# Tuning a minibinder against a Bacteroidota cytochrome c domain

The target was a cytochrome c domain-containing protein from Bacteroidota.

Target sequence: MKRQIILGALLMVACATAQKPEKTGKEIFENRCAKCHGKDGTKGLWGAINLKGSQITDSERLLTISNGRRLMPSWRKRLTENEIRRVAEYVKKLKS

Starting binder sequence: SEEDRFIRRMARELKKRFERIYEERKDESDIDYDKFLDIFMDALEELQNDNKDEVKRVPPRVMDRLRDEFAELREELKKQYPF

Backbone model:
């Protein structure tokens, strides 16, 4: 009796979490960042940095997205920490 | 100077575009910080698109000054248009 209930509860939890897909770094970038940076990272709206040529560290990238810098707004209150990490990894891929 | 006049002109034009778009959108829904930023960024894009040849010729140093002026204007607009 108890073993069957425990197994069923675990299955229900797993199903619930599997039904909420998280947004990919690509989706976040194209919907949120590309207005200023372009889909390939090179648009440079009002001199926005060229993401393909950027030499910043992984930590600097995360902090810039989270806190903003000058004309770039802060994303901390609008994206989760996981979402910020995923978009940062996507931006890193644009370097090539 | 000519550089100073250009920067002031771009800032004035940015503010006018922000205010027009803000008025249009506040009639549609409440303006939160997210929508405030969208309006500001749309005004920036509109301004550059309308001045592409002139903006293309802007030296990097002047572009840095413009970005600083625009960021300052954004902070001023946050005070004038609360959310």
């Amino acid at each position: 009796m108890k073993r069957q209930i425990i197994l069923g509860a675990l299955l229900m939890v797993a199903c619930a979490t599997a039904q909420k897909p998280e947004k990919t770094g690509k989706e976040i970038f194209e919907n949120r960042c590309a207005k200023c940076h372009g889909k390939d990272g090179t648009k440079g709206l009002w001199g926005a940095i060229n993401l393909k040529g950027s030499q910043i560290t992984d930590s600097e990238r995360l902090l810039t997205i989270s806190n903003g810098r000058r004309l770039m707004p802060s994303w901390r209150k609008r994206l989760t920490e996981n979402e910020i990490r995923r978009v940062a990894e996507y931006v890193k891929k644009l370097k090539s | 100077s000519e550089e100073d006049r250009f920067i002031r002109r771009m800032a004035r034009e940015l503010k006018k575009r922000f205010e027009r778009i803000y008025e249009e959108r506040k009639d549609e829904s409440d303006i939160d910080y997210d929508k405030f930023l969208d309006i500001f960024m749309d005004a920036l894009e509109e301004l550059q698109n309308d001045n592409k040849d002139e903006v293309k010729r802007v030296p990097p140093r002047v572009m840095d000054r413009l970005r600083d002026e625009f960021a300052e204007l954004r902070e001023e607009l946050k005070k004038q248009y609360p959310f």

All structures and binding effects here were computed rather than measured, and they may be mistaken.

## R67V

Put simply, R67V was predicted to leave the binder sticking to the target about as before. Arg67, in the binder's third helix, had hydrogen bonded to the backbone of target Trp46 and Gly47 and rested against Gly47 and Leu71. It had also held a positive charge close to target Arg70.

Valine gave up the hydrogen bonds and lay against target Arg70 and Leu71, while binder Asp64 also settled against Arg70. Relief from charge repulsion may have offset the lost bonds. The starting design remained the parent, the design on which the next change was made.

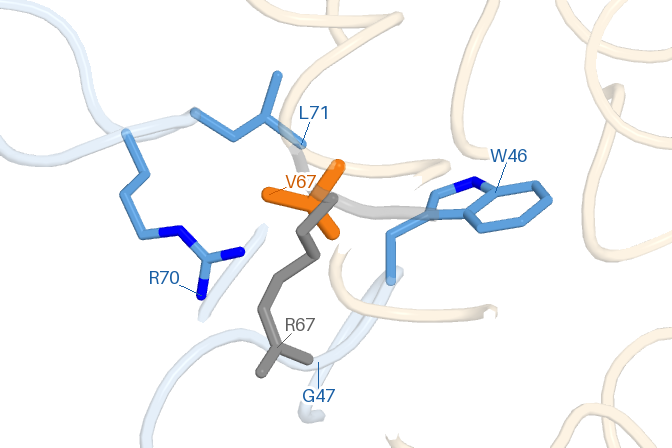
R67V beside target Trp46, Gly47, Arg70 and Leu71, with the old side chain in gray, the new one in orange and target residues in blue. Each close-up shows one of several predicted models, with close polar atoms joined by dashes; a bond that most other predictions lack is treated as absent in the text.

## L44K

In the L44K mutant, predicted recognition of the target was poorer. Leu44, in the binder's second helix, had nestled against target Trp46 and Leu71 and made a backbone hydrogen bond to Trp46. The mutant could not be placed reliably on the target, so its contacts were unknown. A charged lysine would probably be costly to bury between these hydrophobic side chains. The parent kept leucine.

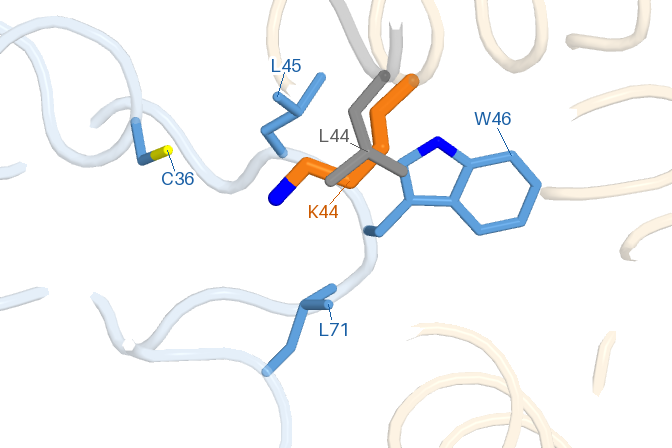
L44K with target Cys36, Leu45, Trp46 and Leu71.

## L44H

From what the model said, L44H likely diminished binding. Again, no trustworthy arrangement of the complex emerged. Histidine is usually uncharged, but its flat, polar ring is a poor copy of leucine's branched hydrocarbon. It may have matched the surface of target Trp46 and Leu71 in neither shape nor polarity, and the change was dropped.

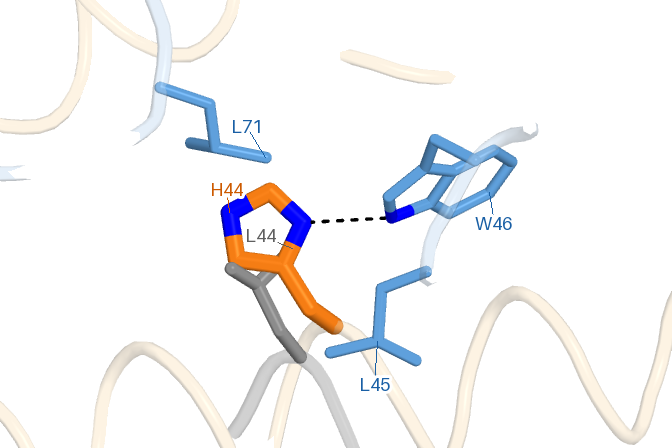
L44H with target Leu45, Trp46 and Leu71.

## Q48V

The Q48V mutant's predicted affinity for the target decreased sharply. Gln48, a turn further along the binder's second helix, had lain against target Leu45 and Trp46 while hydrogen bonding to the Trp46 backbone.

The mutant's position on the target was too uncertain to read contacts from. Valine is shorter and has no side-chain amide, so it presumably could not satisfy that backbone group. Loops often expose such polar groups even beside hydrophobic side chains. Gln48 was retained.

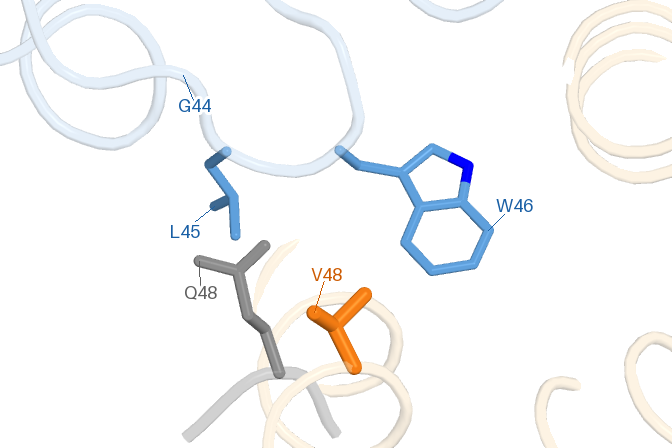
Q48V with target Gly44, Leu45 and Trp46.

## L47W

Given L47W, modelled binding to the target dropped steeply. Leu47, in the binder's second helix, had been one of the side chains surrounding target Trp46. No dependable model of the mutant complex was obtained, but the much larger indole ring may have crowded the space that Trp46 occupied. The parent was left unchanged.

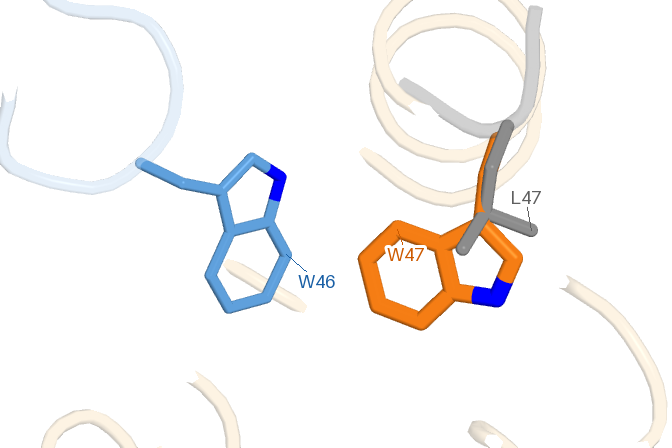
L47W with target Trp46.

## E45S

As a variant of the parent, E45S was predicted to be about equally effective at binding. Glu45, in the binder's second helix, had formed a salt bridge with target Lys43 and leaned on Leu45. Serine lost the bridge and only grazed Leu45.

The ion pair therefore seemed dispensable, perhaps because water competes well for charged groups at a protein's surface. With nothing gained, the change was not carried forward.

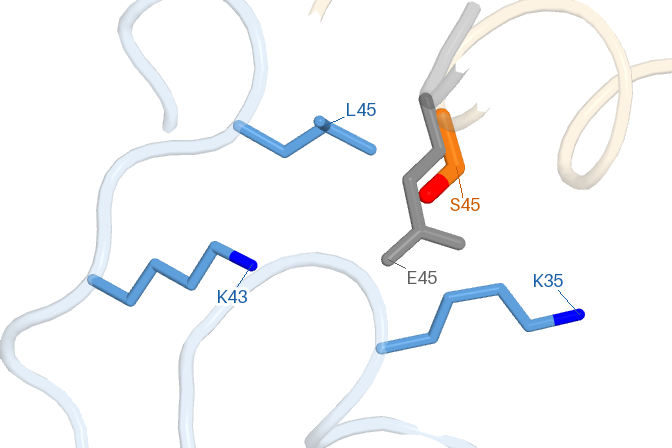
E45S with target Lys35, Lys43 and Leu45.

## R67K

In short, R67K was expected to leave the binder holding the target much as the parent did. Lysine kept arginine's hydrogen bond to the backbone of target Gly47 and its contact with Gly47 and Leu71, but not the bond to Trp46. Elsewhere, binder Met10 came to touch Trp46, and binder Asp64 lost its backbone hydrogen bond to target Arg70.

Exchanging one long, positive side chain for another apparently traded contacts without a net benefit. Arg67 stayed for the next mutant.

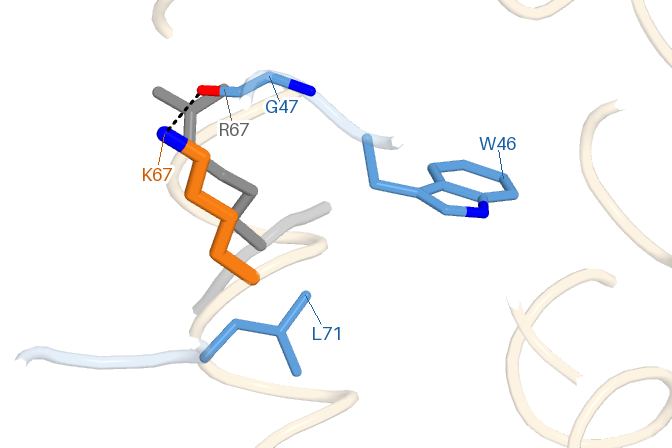
R67K with target Trp46, Gly47 and Leu71.

## L44F

The L44F mutant's computed recognition of the target was poorer, and its placement was unreliable. Phenylalanine preserved the hydrophobic character of binder Leu44 but added a wide, rigid ring. Together with the lysine and histidine results, this suggested that the space against target Trp46 and Leu71 required leucine's shape as well as its nonpolar surface. Leucine was kept.

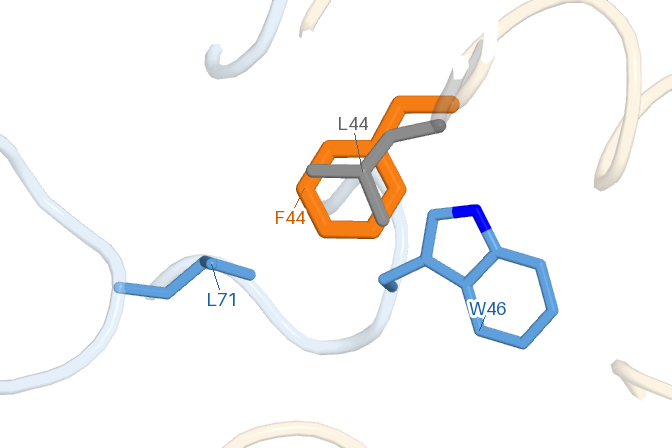
L44F with target Trp46 and Leu71.

## R74W

According to the model, R74W likely had little effect on binding. Arg74, in the binder's third helix, had hydrogen bonded to the backbone of target Arg70 and Leu71, whereas tryptophan found no lasting contact. Binder Asp64 also lost its backbone bond to Arg70.

Meanwhile, binder Leu37 met target Trp75, and binder Ala71 met target Arg70. This new packing may have compensated, or the original bonds may have contributed little. The change was set aside.

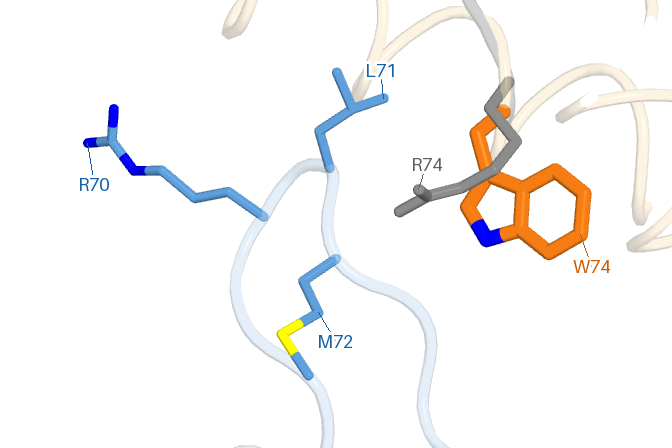
R74W with target Arg70, Leu71 and Met72.

## F70E

The F70E mutant's computed affinity for the target decreased. Phe70, in the binder's third helix, had covered target Trp46 and Leu71, the same residues that Leu44 touched from the second helix.

The modelling did not settle on a credible complex. Glutamate removed an aromatic surface and put a charge in a hydrophobic cluster, either of which could explain the loss. Phe70 remained.

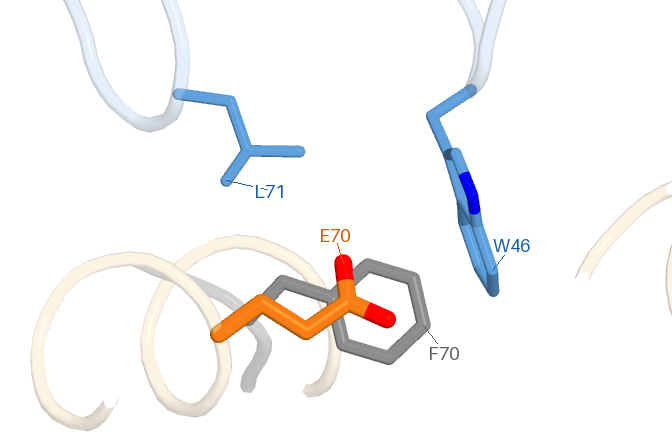
F70E with target Trp46 and Leu71.

## D42N

With D42N, predicted binding stayed roughly level. Asp42, in the binder's second helix, had formed a salt bridge with target Lys35, and the similarly sized but neutral asparagine made a hydrogen bond to it instead.

Binder Asp38 took over the salt bridge, which plausibly cushioned the change. Binder Met10 also gained contact with target Trp46, while binder Glu45 slipped off target Leu45. The parent was not replaced.

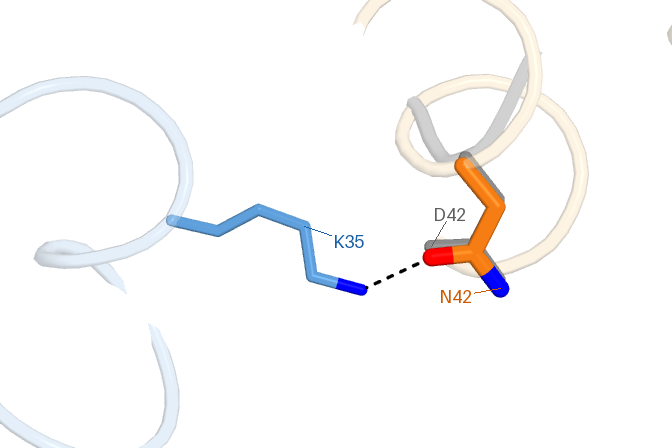
D42N with target Lys35.

## Y33K

Relative to the parent, Y33K was predicted to be a stronger binder of the target. Tyr33, in the loop before the binder's second helix, had made no persistent contact. Lysine hydrogen bonded to the backbone of target Lys77, and nearby binder Leu37 gained contact with target Trp75.

A long, flexible side chain tipped with a hydrogen bond donor is well suited to reaching a backbone carbonyl. That bond may have helped, although a better-seated binder loop was also possible. The Y33K mutant became the parent.

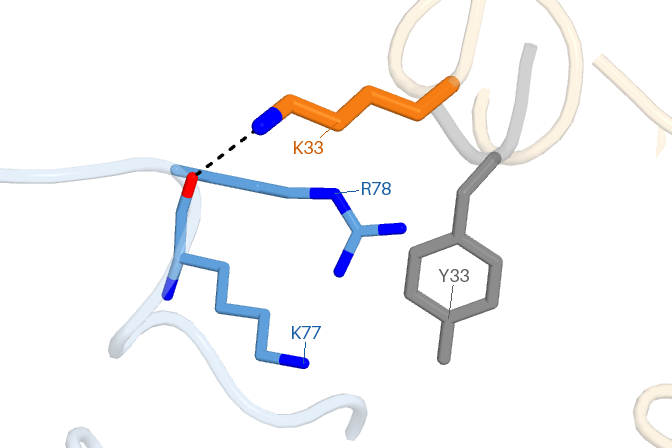
Y33K with target Lys77 and Arg78.

## R9E

Put simply, the model had R9E sticking to the target about as tightly as its new parent. Position 9 lay in the binder's first helix, and neither arginine nor glutamate engaged the target steadily from there. Although the binding site was rich in lysine and arginine, an added negative charge seemed to offer little from a distance. The change was not adopted.

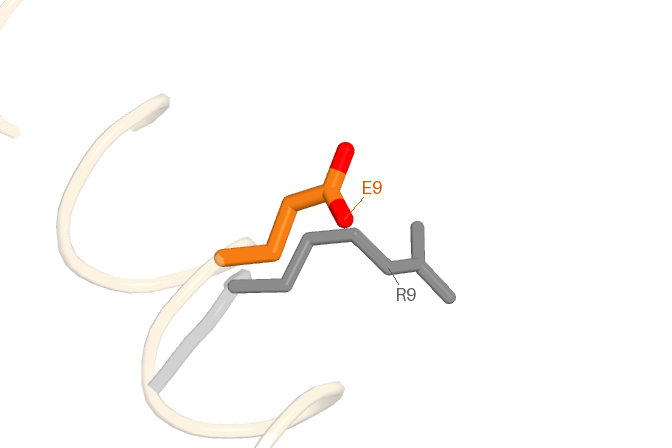
R9E, with no target residue near enough to be drawn.

## V55L

In the V55L mutant, modelled recognition of the target was poorer. Val55, in the binder's second helix, had touched target Trp46, and leucine still did. The losses appeared in the binder's third helix: Met63 parted from target Gly47, Leu66 parted from Trp46, and Arg67 lost its hydrogen bond to the Gly47 backbone. Binder Lys78 also came close to the like-charged target Arg78.

The extra carbon may have nudged the target loop away from that helix. Even a conservative change can preserve its own contact while disturbing others. The parent kept Val55.

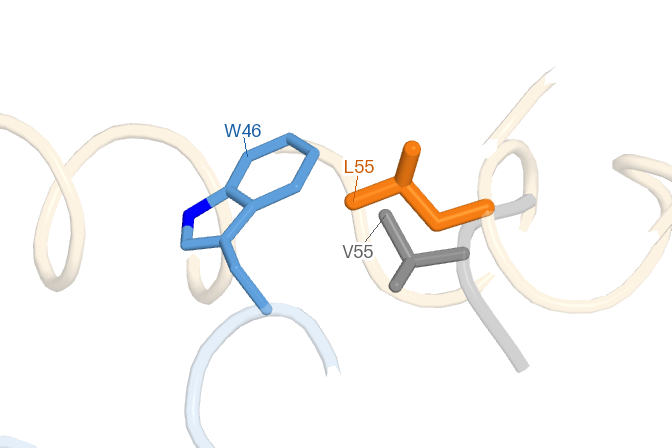
V55L with target Trp46.

## R67Q

From what the model said, R67Q likely enhanced binding. Glutamine preserved arginine's hydrogen bonds to the backbone of target Trp46 and Gly47, and it lay against Arg70 and Leu71 without bringing a positive charge. Binder Arg74 gained contact with target Pro73 but lost its bond to the Arg70 backbone, and binder Lys78 approached target Arg78.

The earlier changes at this position, though made before Y33K, suggested an explanation. Valine had removed the charge along with the hydrogen bonds, while lysine had kept the charge and only part of the bonding. Glutamine alone shed the charge and kept the bonding intact. The design carrying Y33K and R67Q became the parent.

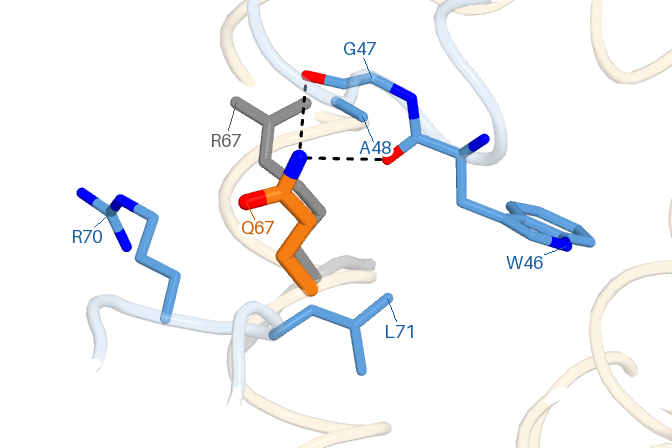
R67Q with target Trp46, Gly47, Ala48, Arg70 and Leu71.

## E45F

The E45F mutant's expected affinity for the target fell greatly. Phenylalanine still rested against target Leu45, as binder Glu45 had, but could not form the salt bridge with target Lys43.

Serine had lost that bridge with no clear penalty in the earlier parent, so the contacts alone did not explain this result. A bulky hydrophobic ring may simply have been ill suited to this partly polar spot. Glu45 was retained.

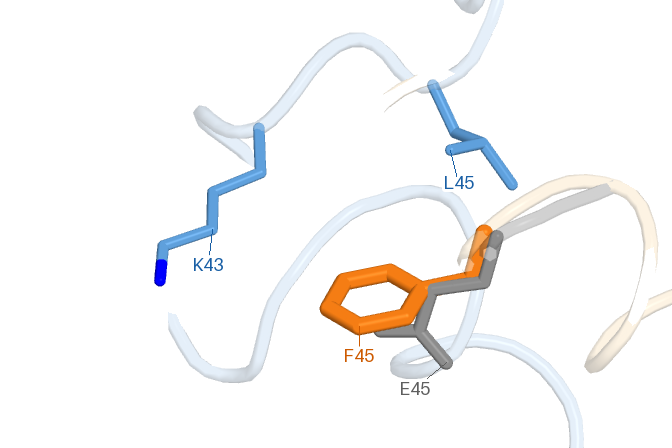
E45F with target Lys43 and Leu45.

## D64L

Given D64L, computed binding held about level. In this parent, Asp64 of the binder's third helix lay against target Arg70, and leucine did the same. The contact apparently did not depend on a negative charge, perhaps because binder Asp68 already provided a salt bridge to Arg70 in the parent. The change was not kept.

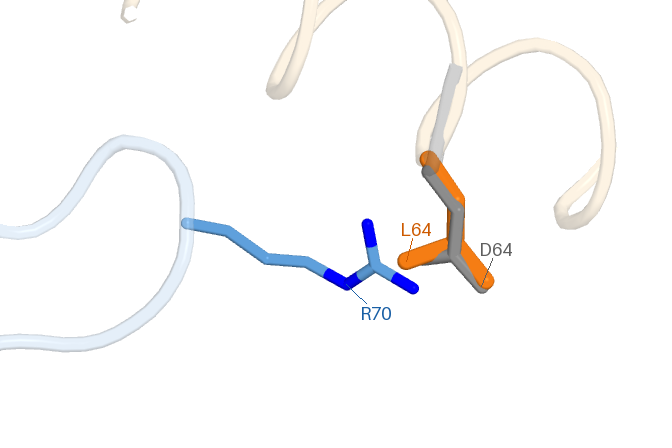
D64L with target Arg70.

## The resulting design

The best design overall carried Y33K and R67Q. It was predicted to bind far better than the starting design, and its interface was modelled with confidence. The Lys33 hydrogen bond did not appear among the contacts in the final model, so the reason for that change's benefit remained tentative.

Final binder sequence: SEEDRFIRRMARELKKRFERIYEERKDESDIDKDKFLDIFMDALEELQNDNKDEVKRVPPRVMDRLQDEFAELREELKKQYPF

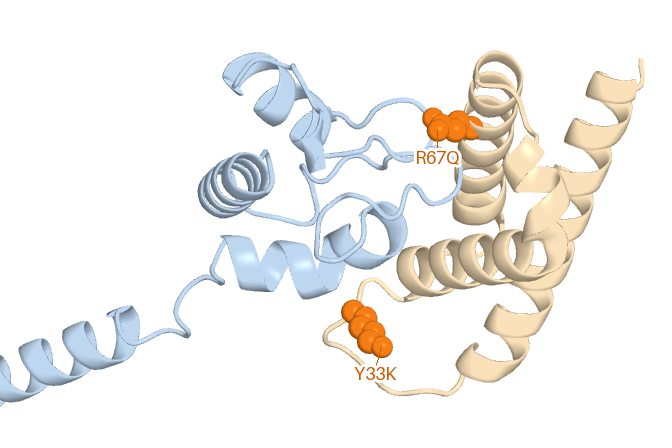
The whole final complex, with the target in pale blue, the binder in pale orange and the side chains that differ from the start as orange spheres.

## What this target wants from a binder

The predictions favored a closely fitted hydrophobic cradle for target Trp46 and Leu71. Binder Leu44, Leu47, Val55 and Phe70 formed much of it, and every replacement tried at those positions, whether larger, more polar or charged, weakened predicted binding. Binder Met10, Phe40, Met63 and Leu66 added to the cradle, while Leu37 and Met41 packed around target Pro73, but these were not varied.

The models also favored neutral hydrogen bonding to the target's backbone at Trp46 and Gly47. Glutamine served at binder positions 48 and 67, and at 67 it avoided placing a positive charge beside target Arg70. At position 33, near target Lys77, lysine was preferred to tyrosine.

Acidic binder residues complemented the target's basic side chains, although the salt bridges from positions 42 and 45 could each be given up. Positions 9, 64 and 74 also tolerated the changes tried. The predictions argued against adding bulk or charge to the cradle, removing the amide at position 48, or placing a large aromatic ring at position 45.